An antibody Fv against PurS, substitution by substitution

The surface covered by this antibody had three parts: an acidic helix, an asparagine-bearing loop that led into a strand, and a second loop near the N-terminus. It belonged to PurS from Companilactobacillus, a subunit of phosphoribosylformylglycinamidine synthase. All structures and outcomes here were computed, with a prediction rather than an assay deciding each comparison.

Target sequence: MKLVKVYVTLKDSVLDAQGEAIKSAINTMGYNQLTGVHMGKYFELNFSEDYENLEHDVDAICDELLANPNIETYHYEITEEA

Starting heavy and light variable domains: VH: EVQLVESGGGLVQPGGSLRLSCAASGFTDGPSRMSWVRQAPGKGPEWVANIGRYGGETHYVDSVKGRFTISRDNAKNSLYLQMNSLRAEDTAVYYCAREDYDTSSLQYWGQGTLVTVSS VL: DIQMTQSPSSLSASVGDRVTVTCRASEFILNVLNWYQQKPGKAPKVLIYAADKLQSGVPSRFSGSGSGTDFTLTISSLQPEDFATYYCQQELDNRFTFGQGTKLEIK

A model of the two together, with the target as the first chain:
């Protein structure tokens, strides 16, 4: 089994309105040294052990389905499960 | 050093077909999202279609859906627009444009190719 | 569909003037807005991305501001080479809508 962990976040240039709202709420609770909140999506993709071209196909799935490339960026970690 | 070159424009009758091509060269950062943008005489740009970096995702402006097909061949560094059932309102200069991933802007443009749909 | 409305549609100004062009989106687009300059016979050229970020190689007299639905492009001291048509463009959705343009002419 091949496991791919995918992390999707907004691009640095894109306004993270939900993150800013959450930061404000946390500051109001008294945590005033918190300077930023950034939200994202997490996916785990499970592939068969003998999957070929994994890295190419994972990048295509991320870029064309899991992330909206207009506003989001992604990175992923490919792991091998015993 | 980077360059986009469109070709395949010309004069065609209503109901006819054309295939536009765009050859990309000098880019070292792999495939990128690409678009066709058209500009009718005396008008502003109108985005027509785009295609994901691997060709699995496409989007079209409503006025061309079912008539135009965007495609790419990354081995040839080429982008295509198949235009069928052409209408007079499709008359425009057609630009090939490549997105910059980091800025999400249409940073690279070709010189354009003229399509004229007229009897 | 997100519609982009620019104003004014044309503007006359003199070299050295400060000029401002506005762009309004029909829906909330965060800050996902680009500004382009186009000269006759040329393809558009990006000036500003993400509403207020200056593209590399663009003179610092250009600046952008706004978020949500209302955006502005400002030229702080107009130069002869700035006479062109300016377009805003949203990229929040996959429709990539351009405004109708603002033509900047010499007075």
């Amino acid at each position: 089994m091949k496991l791919v962990k995918v992390y999707v976040t907004l691009k640095d240039s894109v306004l993270d309105a939900q993150g800013e709202a959450i930061k404000s709420a946390i500051n109001t609770m008294g945590y005033n040294q918190l300077t930023g909140v950034h939200m994202g999506k997490y996916f785990e993709l499970n592939f068969s052990e003998d999957y070929e071209n994994l890295e190419h196909d994972v990048d295509a799935i991320c870029d064309e389905l899991l992330a909206n490339p207009n506003i989001e960026t992604y990175h992923y970690e490919i792991t091998e499960e015993a | 050093e980077v360059q986009l070159v469109e070709s395949g424009g010309g004069l065609v009758q209503p109901g006819g077909s054309l295939r536009l091509s765009c050859a990309a060269s000098g880019f070292t950062d792999g495939p990128s999202r690409m678009s066709w943008v058209r500009q009718a005489p005396g008008k502003g740009p109108e985005w027509v279609a785009n295609i994901g970096r691997y060709g699995g995702e496409t989007h079209y402006v409503d006025s061309v859906k079912g008539r135009f097909t965007i495609s790419r061949d990354n081995a040839k560094n080429s982008l295509y627009l198949q235009m069928n059932s052409l209408r007079a309102e499709d008359t425009a200069v057609y630009y090939c444009a490549r997105e910059d991933y980091d800025t999400s802007s249409l940073q690279y443009w070709g010189q354009g190719t003229l399509v004229t749909v007229s009897s | 569909d997100i519609q982009m409305t620019q104003s004014p549609s044309s503007l006359s100004a003199s070299v050295g003037d400060r000029v401002t062009v506005t762009c309004r989106a029909s829906e909330f687009i965060l800050n996902v807005l680009n500004w382009y300059q186009q000269k006759p016979g040329k393809a558009p050229k990006v000036l500003i991305y993400a509403a207020d970020k200056l593209q590399s190689g663009v003179p610092s007299r250009f600046s952008g501001s706004g978020s949500g639905t209302d955006f502005t492009l400002t030229i702080s001291s107009l130069q002869p080479e700035d006479f062109a048509t300016y377009y805003c463009q949203q990229e929040l959705d996959n429709r990539f809508t351009f405004g109708q343009g603002t033509k900047l002419e010499i007075k």

Numbering is sequential along each chain. Antibody residues are marked heavy or light, and unmarked residues belong to the target. At the start, heavy CDR-H2 lay against the helix at D59, D63 and E64. Heavy R33, CDR-H3 and light CDR-L3 converged on N70, CDR-H3 also reached K11, and light CDR-L1 met S13 to L15. Each round was compared with the parent sequence, the best design up to that point.

The first round made heavy G56I+E57K in CDR-H2, and predicted affinity rose. Heavy I56 kept the glycine's backbone hydrogen bond to E64 and added packing against it. Heavy K57 packed on E64 as the glutamate had, and gained a backbone hydrogen bond. Replacing a negative charge with a positive one beside an acidic helix plausibly helped, though the substitutions were not tested separately. Both entered the parent sequence.

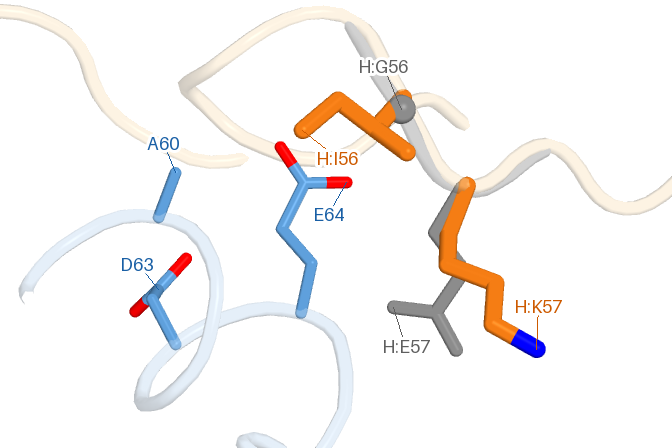
Heavy G56I+E57K beside target A60, D63 and E64, with old side chains in gray, new ones in orange and target residues in blue. These views use one predicted model apiece and draw its polar contacts as dashes; the text follows the consensus of the predictions, so the two can differ.

Heavy R53F, in the same loop, was predicted to impair binding. The arginine had formed salt bridges with D59 and D63 and a hydrogen bond to Y74. Phenylalanine can do neither, which may explain why the variant could not be placed reliably on the target. The parent sequence stood.

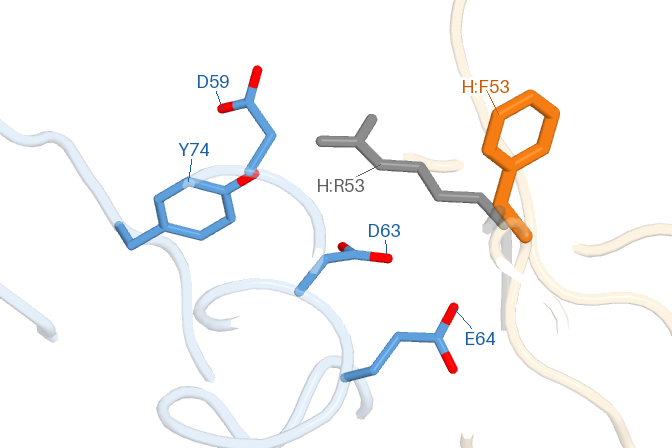
Heavy R53F with target D59, D63, E64 and Y74.

Heavy R33K+R53M+E99D came out behind in the prediction and was dropped. In CDR-H1, heavy K33 still bonded to N70 but no longer packed on P69. Heavy M53 lay against D63 without the salt bridges or the Y74 bond, and neighboring heavy Y54 lost its bond to D59. Heavy 99, in CDR-H3, made no lasting contact either way. The missing charge at heavy 53 was again a reasonable suspect.

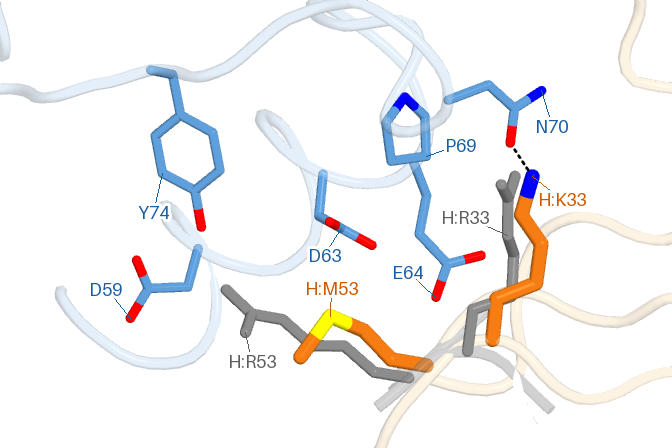
Heavy R53M+R33K with target D59, D63, E64, P69, N70 and Y74.

Heavy G52A+Y54L with light V32L gave a far poorer predicted binder, which was discarded. Heavy Y54 had spread across H56, D59, A60 and E64, hydrogen bonding to D59. Heavy G52 had only grazed E64, and light V32 in CDR-L1 had rested on I71. With no trustworthy structure for the variant, loss of the tyrosine could not be separated from possible crowding at the other two sites.

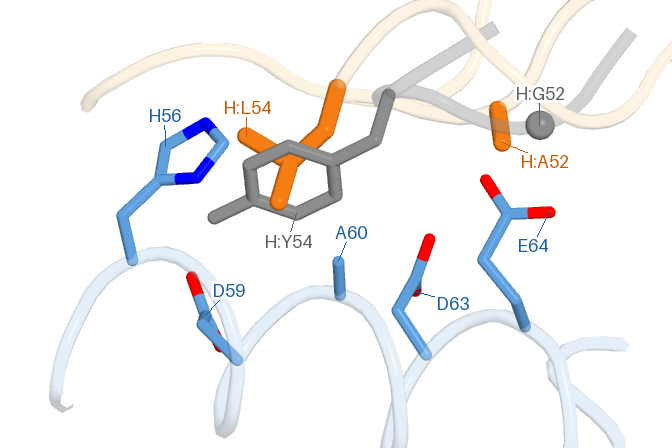
Heavy Y54L+G52A near target H56, D59, A60, D63 and E64.

For heavy K57W, the predicted effect was negative. The lysine had packed and made a backbone bond at E64, whereas the tryptophan variant's placement was uncertain. A bulky neutral ring presumably suited this acidic spot less well than a flexible, positive side chain. The lysine stayed.

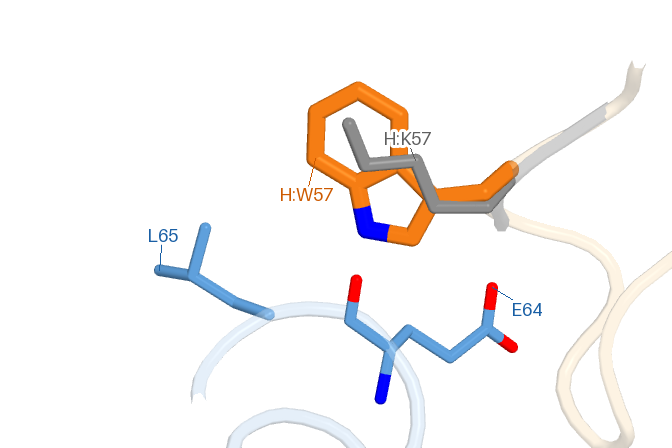
Heavy K57W next to target E64 and L65.

With heavy Y54V+I56R+K57D, predicted affinity fell sharply. All three original residues had packed on E64 and bonded to it through backbone, and the variant yielded no dependable complex. Removing the aromatic ring and returning an acid to heavy 57 were both plausible causes. None of these substitutions was kept.

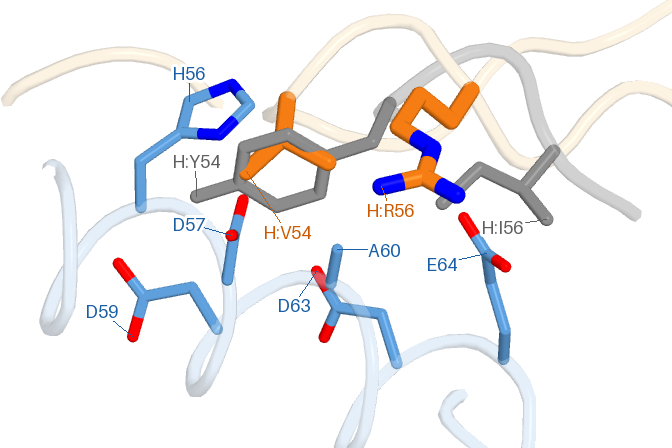
Heavy Y54V+I56R against target H56, D57, D59, A60, D63 and E64.

Light E91T+N94Q, in CDR-L3, was predicted to improve binding. The glutamate had hardly reached N70, but light T91 packed on it and made a backbone hydrogen bond. Light Q94 gave up the asparagine's bond to N70 and lay against N68 instead. Nearby, light L92 gained a backbone bond to N68 and heavy S104 packed on N70. The pair seemed to seat this target loop more snugly, and both were carried forward.

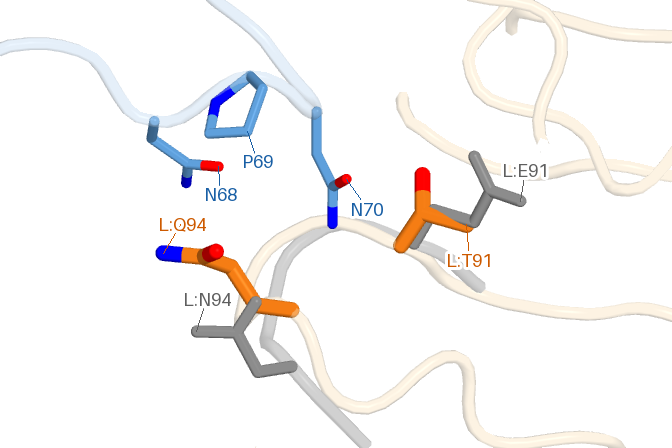
Light N94Q+E91T around target N68, P69 and N70.

Heavy E99Q, on its own, came out ahead in the prediction and was adopted. The glutamate had only brushed P69 and N70, while the glutamine hydrogen bonded to N70. An amide is nearly the same size as the acid, but it can donate hydrogen bonds and is less costly to bury, which probably suited this neutral loop.

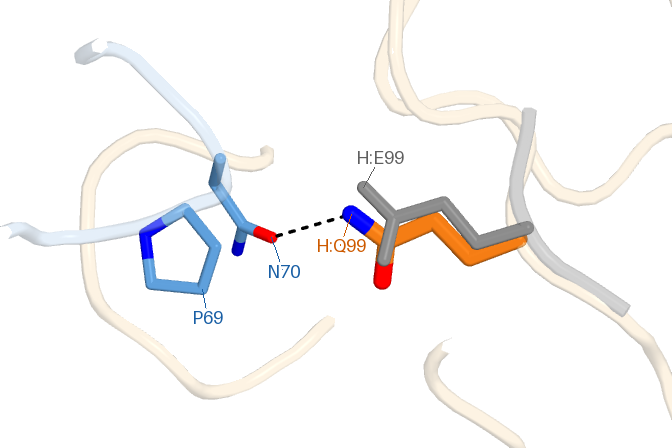
Heavy E99Q facing target P69 and N70.

Heavy R33I with light A50T+F96L produced a better predicted binder. Heavy I33 kept the packing on P69 but lost the arginine's bond to N70. Light T50, in CDR-L2, rested on S13 as alanine had, and light L96 in CDR-L3 largely withdrew from N70. Heavy S104 also lost its bond to K11. These contacts did not explain the gain. All three substitutions joined the parent sequence.

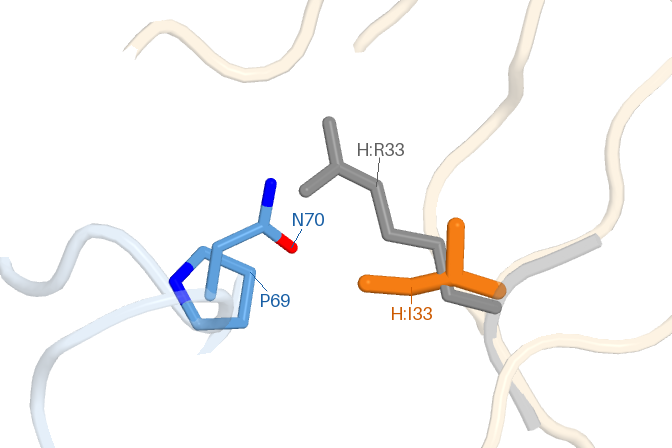
Heavy R33I beside target P69 and N70.

Heavy Y54R+Y101G lowered predicted affinity and was set aside. Heavy R54 formed salt bridges with D59 and D63, but lost the tyrosine's packing on H56, D63 and E64, and several CDR-H2 backbone bonds to E64 disappeared. In CDR-H3, heavy G101 kept a backbone bond to K11 while losing the packing there and the bond to T73. The new salt bridges apparently did not make up for what the two rings had provided.

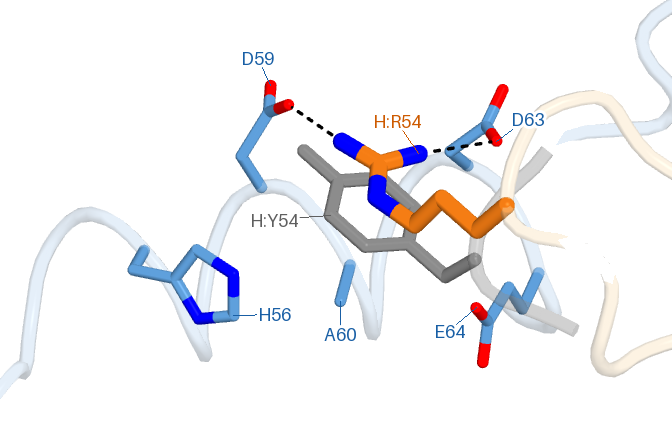
Heavy Y54R along target H56, D59, A60, D63 and E64.

Heavy Y101R left predicted binding about the same, so the tyrosine remained. Like glycine, arginine retained only the backbone bond to K11. The ring's packing and its T73 bond therefore looked dispensable, which pointed toward heavy 54 as the trouble in the previous round, although glycine might have carried its own cost.

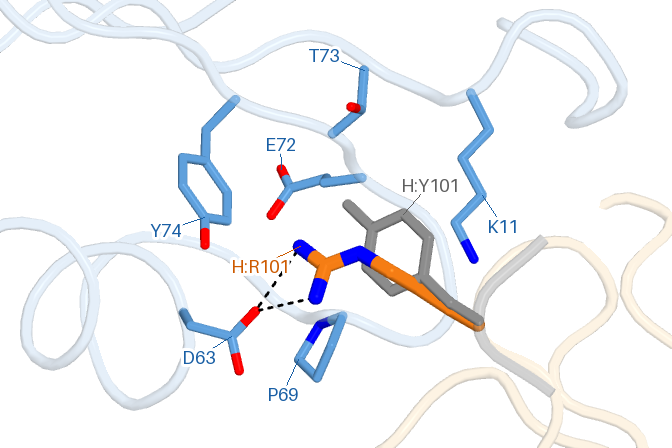
Heavy Y101R among target K11, D63, P69, E72, T73 and Y74.

Heavy D102Q with light N31T+L96F fell far behind in the prediction and was not kept. Light N31, in CDR-L1, had hydrogen bonded to the backbone of S13 and L15 and packed on V14 and L15. Threonine held only L15, and light V32 lost its packing on V14. Heavy 102 lost a marginal contact with K11, and light 96 stayed marginal at N70. The loosened hold on S13 and V14 seemed the likeliest cause.

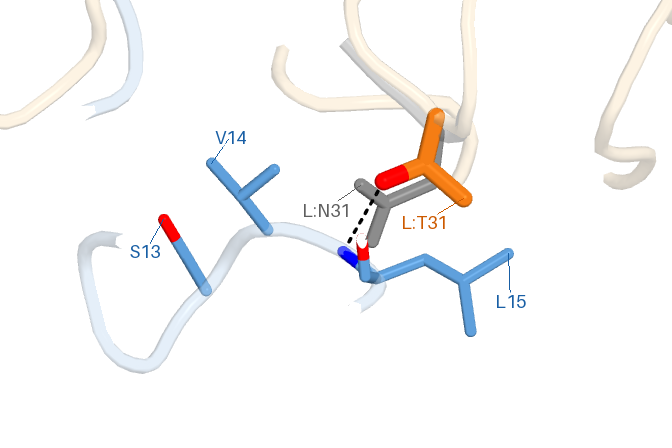
Light N31T with target S13, V14 and L15.

For heavy Y54L with light N31S, the predicted effect was strongly negative. Heavy L54 kept the backbone bond to E64, but packed only on A60 and could not hydrogen bond to D59. Light S31 retained just the bond to the L15 backbone. Two separate patches had thinned at once, so either could have been responsible. The parent sequence was unchanged.

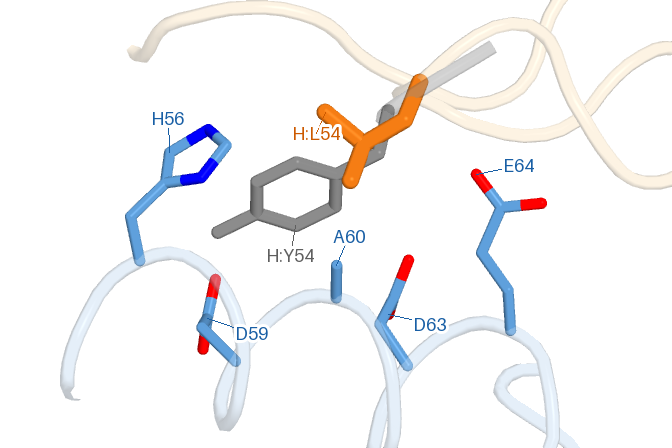
Heavy Y54L near target H56, D59, A60, D63 and E64.

Light L92V+D93S, in CDR-L3, raised predicted affinity, and both substitutions were retained. Light V92 preserved the leucine's backbone bond to N68 and its packing on I71. Light S93 made a backbone bond to N70, where the aspartate had lacked a stable contact. Light Q94 gained packing on P69, while heavy S104 lost its bond to N70 and light K53 left S13. Removing another acid near this loop may have helped.

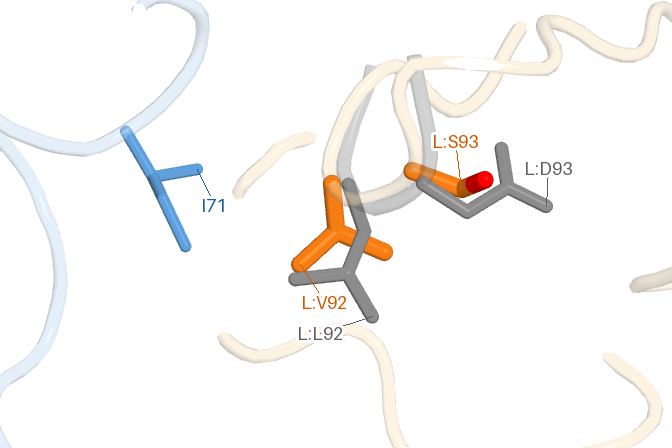
Light L92V+D93S beside target I71.

Light N31M+L96I was predicted to impair binding severely and was dropped. Methionine lacks the amide that had bridged the S13 and L15 backbone, and it found no lasting contact. Light I96 remained as peripheral to N70 as the leucine, though CDR-L3 lost packing on I71 and P69. This again suggested a need for asparagine at light 31.

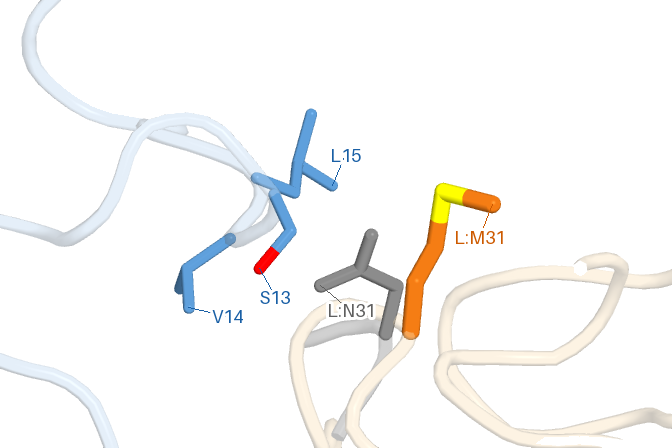
Light N31M opposite target S13, V14 and L15.

The best design overall was thus the one completed by light L92V+D93S. It carried heavy R33I+G56I+E57K+E99Q and light A50T+E91T+L92V+D93S+N94Q+F96L, and was a far better predicted binder than the start, with a confidently modelled interface.

Final sequences: VH: EVQLVESGGGLVQPGGSLRLSCAASGFTDGPSIMSWVRQAPGKGPEWVANIGRYGIKTHYVDSVKGRFTISRDNAKNSLYLQMNSLRAEDTAVYYCARQDYDTSSLQYWGQGTLVTVSS VL: DIQMTQSPSSLSASVGDRVTVTCRASEFILNVLNWYQQKPGKAPKVLIYTADKLQSGVPSRFSGSGSGTDFTLTISSLQPEDFATYYCQQTVSQRLTFGQGTKLEIK

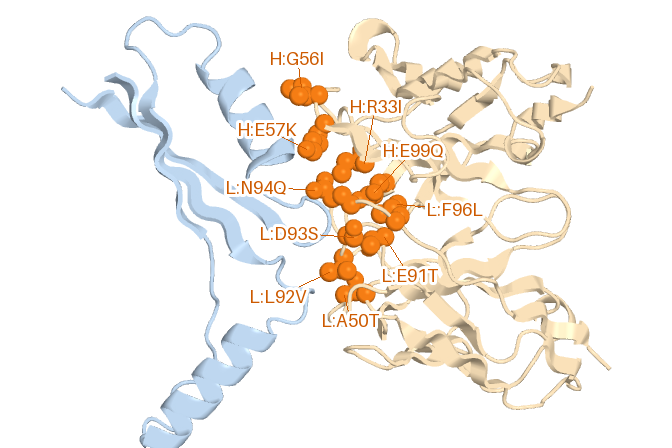
The final complex, with the target in pale blue, the antibody in pale orange and side chains that differ from the start as orange spheres.

Taken together, the predictions favored three things. On the acidic helix, they favored heavy R53 pairing with D59 and D63, the broad hydrogen-bonding ring of heavy Y54, and heavy I56 and K57 against E64. Designs with a neutral residue at heavy 53, tryptophan at heavy 57 or any tested replacement of heavy Y54 fared worse.

Around N68 to I71, they favored uncharged residues over acids: an amide at heavy 99, compact side chains at light 91 to 93 with backbone bonds to the target, and hydrophobic packing on P69 and I71.

At S13 to L15, they favored light N31, whose amide could bond to exposed backbone. Its replacements, like those of heavy Y54, were only tested alongside other substitutions, but every such design fell behind. Heavy 101, by contrast, tolerated arginine. The main things to avoid, by these predictions, were acids facing the helix or N70, and losing heavy R53, heavy Y54 or light N31.